Nanobody variants against a carboxymuconolactone decarboxylase-like protein

The target is a carboxymuconolactone decarboxylase-like domain-containing protein from Alphaproteobacteria, or possibly one domain of it. The site consists of helical surface in the C-terminal part of the chain and the proline-rich tail that follows.

Target sequence: MAESPRDKGLALFAEIYGEDMARTTREHMESNTAFGAKQTEWTIDFAFGEVWSRDGLERKMRSCAVLGMLIASRAYDEIVYHTRMGLKNGLTRQELEEIFYSAIPYAGFPAAQSAKKAMLEAFAQIDAETARSQPPPR

Starting nanobody (VHH, 117 residues): QLQLVESGGGLVQAGGSLRLSCTASGSIEVGGWFRQGPGKEREFVAYIFMGVPFIYYADSVKGRFTISRDNAKNTLYLQMNSLKSEDTAVYYCAAKRGGYRDLWDVWGKGTRVTVSS

This is the structural model for those sequences.
């Protein structure tokens, strides 16, 4: 049976962010009538279900391309989000630094500096979260 | 092996200040402060890169606490101002030798801060 874009999108979302987050997202989408409600649906159905689910480019490589576009667009919050998603997709922090360096000559120093700050914020978020799950010191 | 030693904890009245120190036995790239209050899970307080001007705070301490560093001494500090009873906790220093690492390499044993009303 062919999976729908919704099914593919939610399955990929669950792989990246976990089953609990995916269930919560599905429930929210089914009941959401707020301003811009369709954006969440299209994020799951189209961005995840139709684009990120494609096997013609590894997810790690797709994250590189997406980050490059977001850096050039100076989309700070999206760079934070996609730094975290890039790590889930197999990018290393060292490789993310190289993406930041690549942005300097092609997106300009100001855009690249903003990307650096967004990446460091994502790392700080992850490091704060990781510390909560580590065993206490002996 | 890398070790962290915290100091500066103690008893203080609400509204008061304390300064915590954490000295590493070797080079670190990332430093952090965490705390665990009575009956609570350990929570993030502050984060600093030792080699770049980047600092990150938990919302609950923003504007009241300041993290800083002395790279020559491998020491980081937490200046805690306008202390509240909810700041009562054991405060832990943590460090990463490399900023690219996913896990914290080493933790201090903690220093107790008690804020009385």
């Amino acid at each position: 049976m062919a999976e729908s874009p919704r099914d593919k999108g939610l399955a990929l979302f669950a792989e990246i962010y976990g089953e609990d987050m995916a269930r919560t997202t599905r429930e929210h989408m089914e009941s959401n009538t707020a301003f811009g409600a369709k954006q969440t649906e299209w994020t799951i159905d189209f961005a995840f279900g139709e684009v990120w689910s494609r096997d013609g480019l590894e997810r790690k490589m797709r994250s590189c391309a997406v980050l490059g576009m977001l850096i050039a667009s100076r989309a700070y919050d999206e760079i934070v989000y996609h730094t975290r998603m890039g790590l889930k997709n197999g990018l290393t922090r060292q490789e993310l630094e190289e993406i930041f360096y690549s942005a300097i000559p092609y997106a300009g120093f100001p855009a690249a500096q903003s990307a650096k700050k967004a990446m460091l914020e994502a790392f700080a978020q992850i490091d704060a979260e990781t510390a909560r799950s580590q065993p206490p010191p002996r | 092996q890398l070790q962290l030693v915290e100091s500066g904890g103690g008893l203080v009245q609400a509204g008061g200040s304390l300064r915590l120190s954490c000295t590493a036995s070797g080079s670190i790239e990332v430093g952090g402060w965490f705390r665990q209050g009575p009956g609570k899970e350990r929570e993030f307080v502050a984060y600093i890169f030792m080699g770049v001007p980047f600092i990150y705070y938990a919302d609950s301490v923003k504007g009241r606490f300041t993290i800083s560093r002395d790279n020559a001494k491998n020491t980081l500090y937490l200046q805690m101002n306008s202390l509240k009873s909810e700041d009562t906790a054991v405060y832990y220093c943590a460090a990463k030798r490399g900023g690219y690492r996913d896990l914290w390499d080493v933790w201090g044993k903690g220093t107790r801060v008690t804020v009385s009303s």

All structures and binding outcomes here come from computation, and none has been measured. Numbering is sequential along each chain and follows no antibody scheme.

In the starting model, the nanobody's Phe34, Phe44, Tyr47, Phe49, Phe54 and Tyr56 lie along the target helix between Leu120 and Ala131. Its CDR3 loop, which includes Lys96, Tyr100 and Trp104, reaches from target Arg93 across Asp127 to Gln134. Each mutant is built on the best design so far and compared with it.

The first mutant, Y47F, ranks far lower than the start. Binder Tyr47 rests against target Ala124 and Asp127 and hydrogen bonds to the aspartate. Phenylalanine keeps the ring without the hydroxyl, which may make it a poor neighbour for a carboxylate. The mutant cannot be placed reliably on the target, so its contacts are unknown.

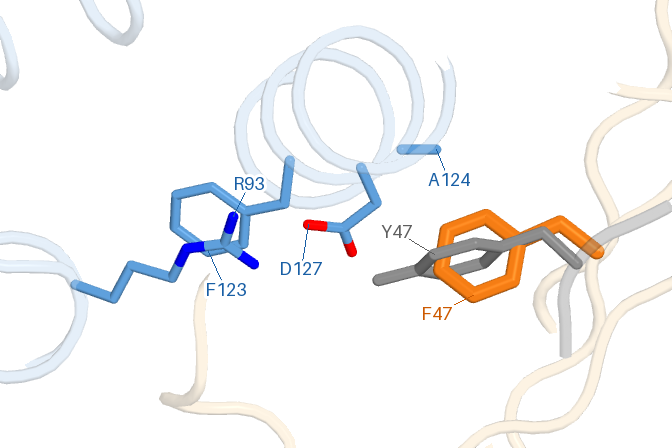
Y47F with target Arg93, Phe123, Ala124 and Asp127, showing the old side chain in gray, the new one in orange and target residues in blue. The close-ups each come from a single predicted structure, whose polar contacts are dashed; some don't hold up in repeat predictions, and the text doesn't count them.

With F49I, K96R and L103D together, predicted binding is much weaker. Before the change, binder Phe49 touches target Leu120, Leu103 touches target Gln134, and Lys96 forms a salt bridge with target Asp127 while lying near the positive Arg93. The substitutions reshape or add charge to these contact points, but no dependable complex emerges to show which one matters.

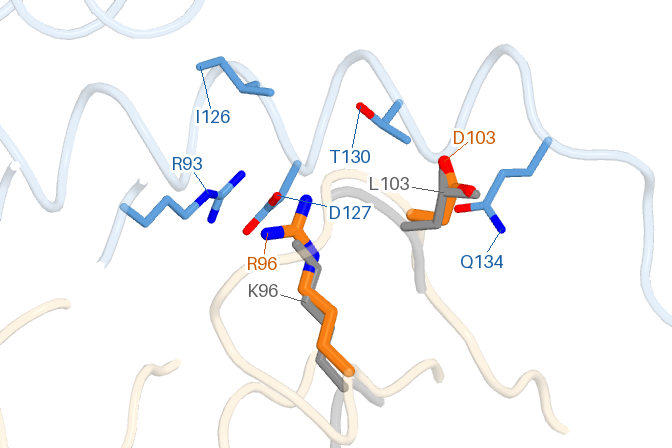
K96R and L103D laid onto the earlier design's pose, with target Arg93, Ile126, Asp127, Thr130 and Gln134.

G99I is predicted to bind far better. Glycine at this CDR3 position only grazes target Arg93, whereas isoleucine makes a backbone hydrogen bond to it and packs against target Phe123. A branched hydrophobic side chain may both cover nonpolar surface and steady the loop. The gain comes even though binder Asp102 now lies near the like charge of target Asp127. G99I is carried forward.

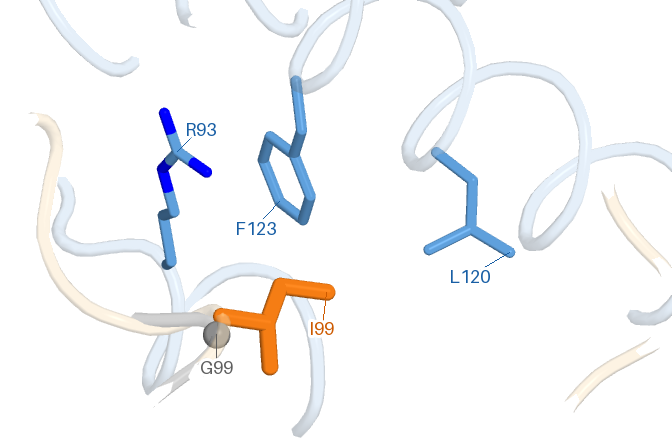
G99I with target Arg93, Leu120 and Phe123.

The predicted effect of combining I99D, D102S and W104Y is strongly negative. In the best design so far, binder Ile99 lies on target Phe123, Asp102 pairs with target Arg93, and Trp104 covers target Asp127, Ala131 and Gln134, with hydrogen bonds involving the backbone. The mutant has no trustworthy pose. A charge beside Phe123, a removed salt bridge and a smaller ring could each contribute.

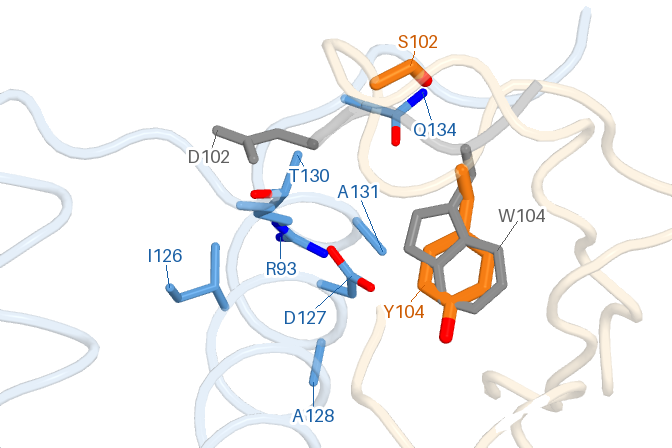
W104Y and D102S overlaid on the earlier pose, with target residues including Arg93, Asp127, Ala131 and Gln134.

Y100G is far inferior by the score. Binder Tyr100 lies against target Arg93, Gln94 and Glu97 and hydrogen bonds to the glutamate. Glycine removes that whole side chain and probably loosens the loop, and the prediction no longer settles on a binding mode.

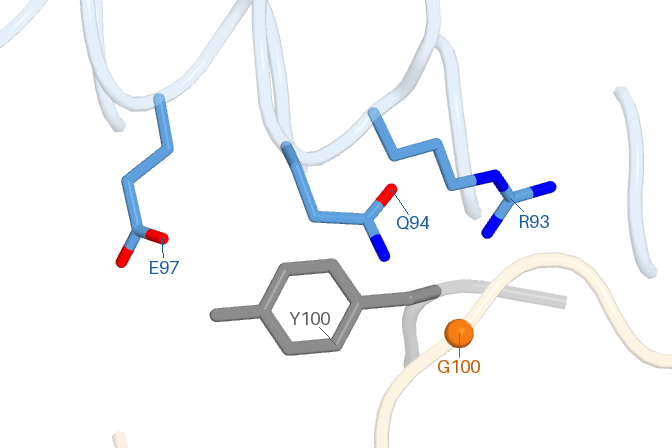
Y100G overlaid on the earlier pose, with target Arg93, Gln94 and Glu97.

The mutant carrying Y47H, Y56R and Y100N ranks much lower. It replaces the binder tyrosines that meet target Asp127 and Glu97, along with Tyr56, which covers target Glu121, Ala124 and Gln125. Arginine might seem a good partner for Glu121, but the modelled complex is too uncertain to show such a pairing. Lost aromatic packing is a plausible cause, though the substitutions cannot be judged separately.

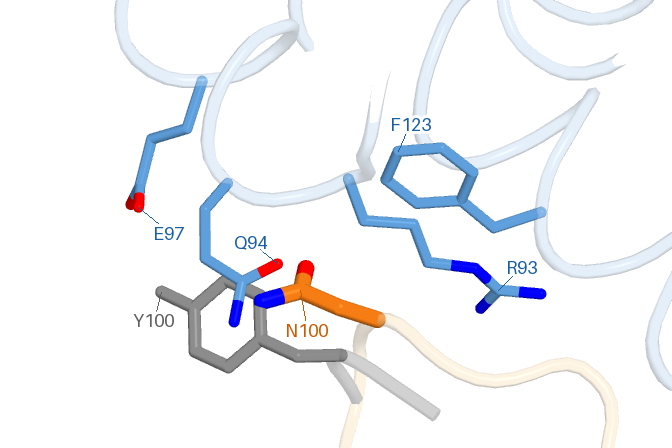
Y100N overlaid on the earlier pose, with target Arg93, Gln94, Glu97 and Phe123.

I55T leaves predicted binding essentially unchanged. Although binder residue 55 sits between two interface aromatics, neither isoleucine nor threonine makes lasting contact with the target. Binder Asp102 is no longer close to target Asp127, with no evident benefit, and the mutant is set aside.

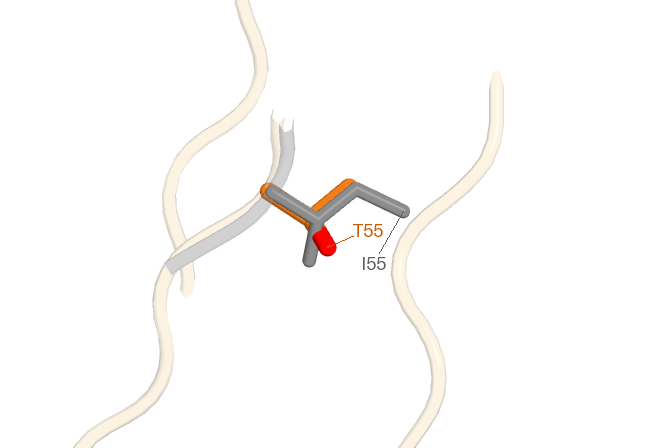
I55T, with no target residue near enough to draw.

R97I ranks about level with the best design so far and is not adopted. Neither side chain engages the target consistently. Binder Asp102 loses both its salt bridge to target Arg93 and its unfavourable closeness to Asp127, changes that may offset each other.

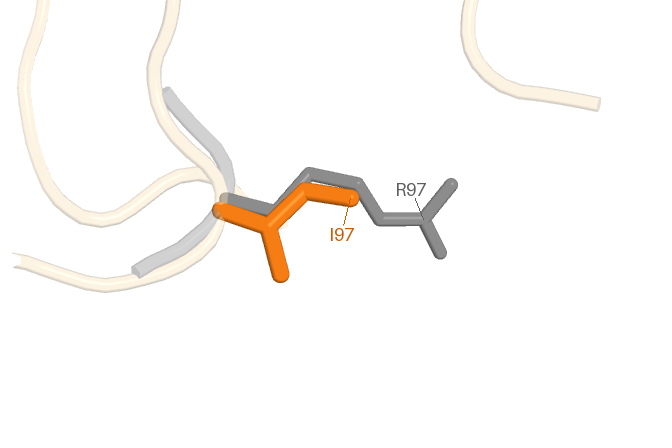
R97I, with no target residue within drawing distance.

I99E is predicted to bind worse. The backbone hydrogen bond to target Arg93 and the packing on Phe123 disappear, and the glutamate only brushes Arg93 despite their opposite charges. This spot appears to suit a hydrophobic side chain better than an acidic one.

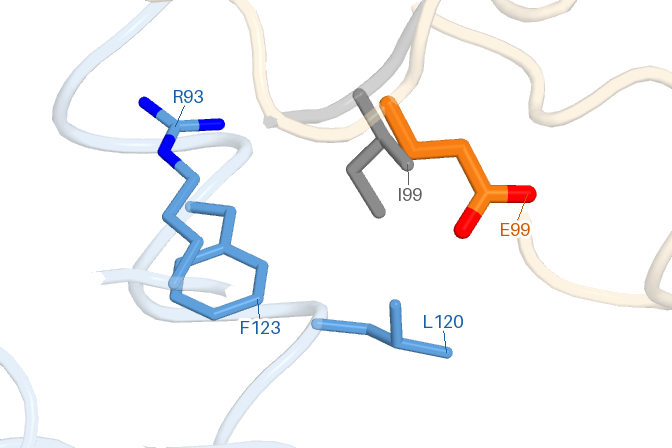
I99E with target Arg93, Leu120 and Phe123.

Together, I55T, R97I and G98S have a positive predicted effect, and all three are carried forward. None of these binder positions holds a steady target contact before or after. Elsewhere, binder Tyr56 loses its packing on target Glu121, and Asp102 loses its interactions with target Arg93 and Asp127. These contacts do not explain the gain. Since I55T and R97I are each neutral alone, either G98S or the combination may be responsible.

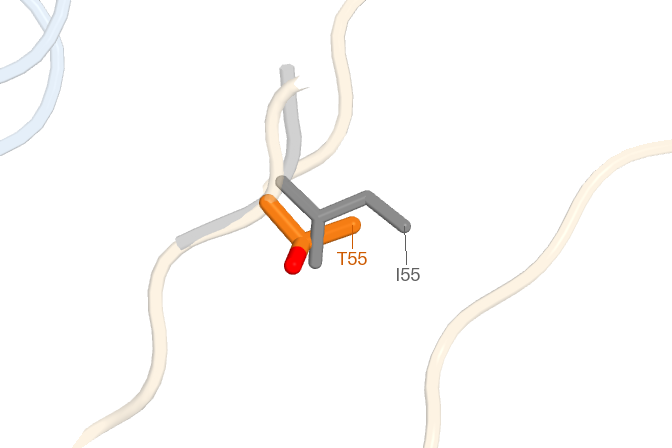
I55T in the triple mutant, with no target residue near enough to draw.

Y47M makes little difference to predicted binding, so tyrosine stays. Methionine still packs against target Ala124 and Asp127, although the hydrogen bond is gone. Binder Phe54 gains contact with target Lys117, and Asp102 regains its salt bridge to target Arg93, which may compensate. The hydrogen bond from position 47 therefore seems dispensable, at least with this flexible side chain.

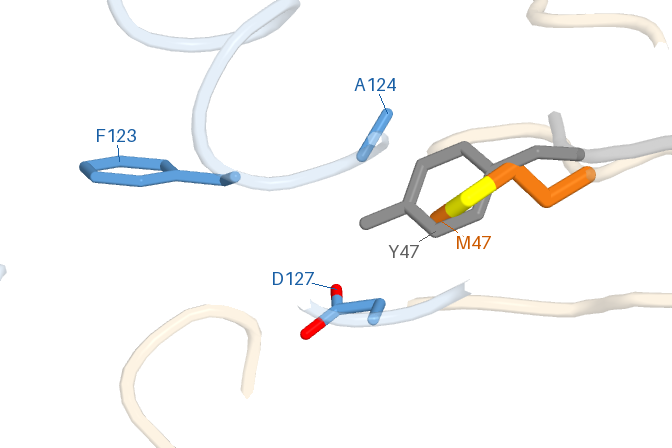
Y47M with target Phe123, Ala124 and Asp127.

Predicted binding is far weaker for Y47K, I99E and R101Y in combination. Charged residues replace binder Tyr47 and Ile99, which pack on target Ala124 and Phe123 respectively, while the original Arg101 only skims target Arg93 and Asp127. There is no reliable pose from which to read new contacts. I99E is unfavourable alone and probably contributes, but the share of the others is unknown.

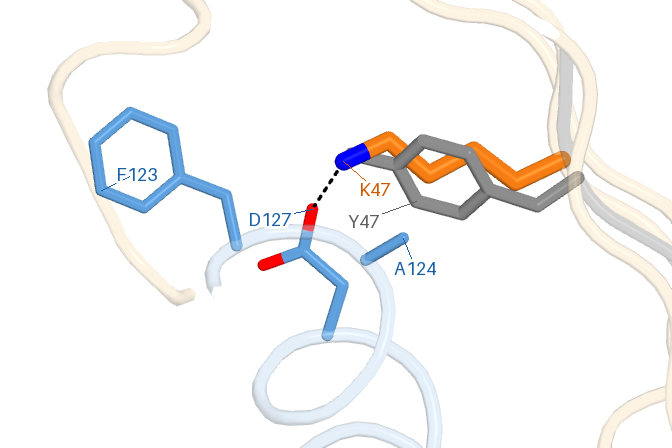
Y47K overlaid on the earlier pose, with target Phe123, Ala124 and Asp127.

I99L is roughly equivalent by the score, and isoleucine is retained. Leucine keeps the backbone hydrogen bond to target Arg93 but not the packing on Phe123. Binder Tyr56 recovers contact with target Glu121, while Tyr100 stops packing on target Glu97. This suggests that the loop conformation supported by an aliphatic residue matters more than the Phe123 contact itself.

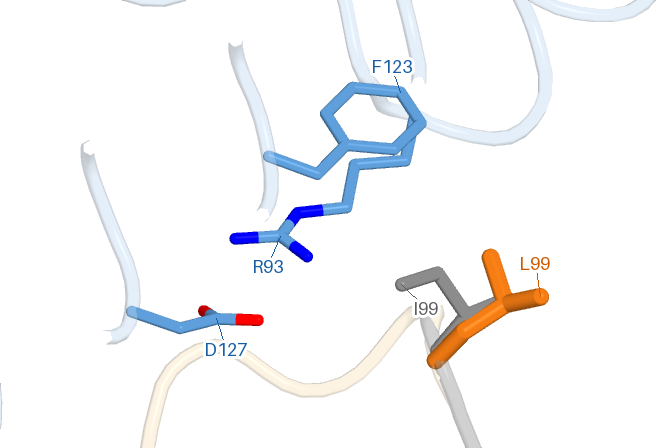
I99L with target Arg93, Phe123 and Asp127.

F49L ranks higher and is carried forward. Leucine sits against target Leu120 just as phenylalanine does, while binder Phe54 gains packing on target Ala124 and Tyr56 on target Glu121. The smaller side chain may let these neighbouring rings settle onto the helix while preserving the hydrophobic contact.

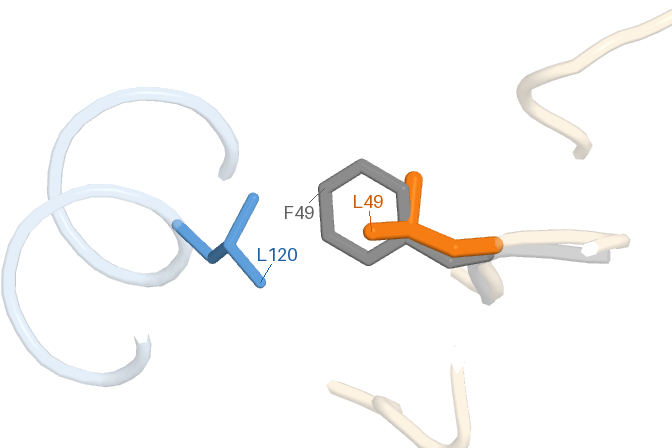
F49L with target Leu120.

Y47F, made again on this newer background, is predicted to bind far worse. Phenylalanine still touches target Ala124 but loses both the packing and the hydrogen bond at Asp127, and binder Phe54 slips off Ala124. Because methionine is tolerated without that hydrogen bond, the likelier problem is losing touch with Asp127 altogether, perhaps because a rigid ring cannot adjust as methionine can.

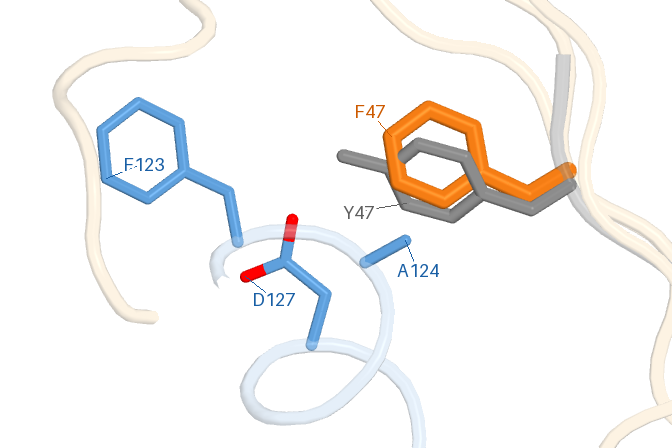
Y47F with target Phe123, Ala124 and Asp127.

The best design overall carries F49L, I55T, R97I, G98S and G99I. It ranks far higher than the start, and its interface is predicted with confidence.

Final sequence: QLQLVESGGGLVQAGGSLRLSCTASGSIEVGGWFRQGPGKEREFVAYILMGVPFTYYADSVKGRFTISRDNAKNTLYLQMNSLKSEDTAVYYCAAKISIYRDLWDVWGKGTRVTVSS

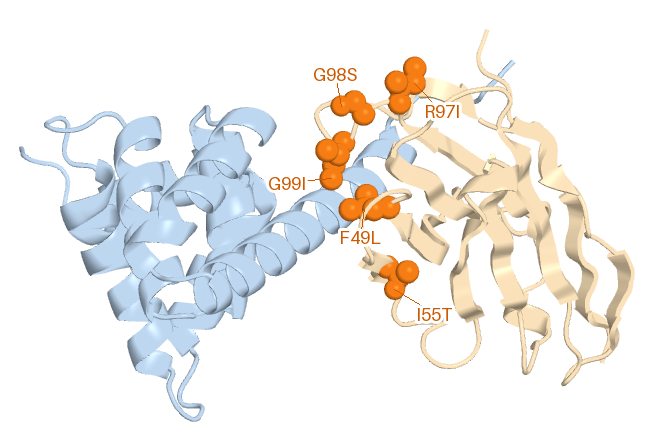
The whole final complex, with the target in pale blue, the binder in pale orange and the side chains that differ from the start as orange spheres.

The predictions favour a binder that covers the target helix from Leu120 to Ala131 with hydrophobic and aromatic side chains. Leucine is preferred to phenylalanine at binder position 49, beside Phe54 and Tyr56, with Phe34, Phe44 and Trp107 further along. Binder Glu41 and Arg42 add polar contacts near the helix end, though their importance is untested. Target Asp127 is surrounded by binder Tyr47, Lys96 and Trp104, and position 47 does best with a side chain that reaches both it and Ala124, as tyrosine and methionine do. Near target Arg93 and Glu97, the models favour isoleucine or leucine at binder position 99 and tyrosine at 100.

The predictions argue against phenylalanine at binder position 47, glycine or glutamate at 99, and glycine at 100. They also disfavour every tested mutant that replaces several contact residues at once, whereas positions 55, 97 and 98, which make no steady contact with the target, leave room for change.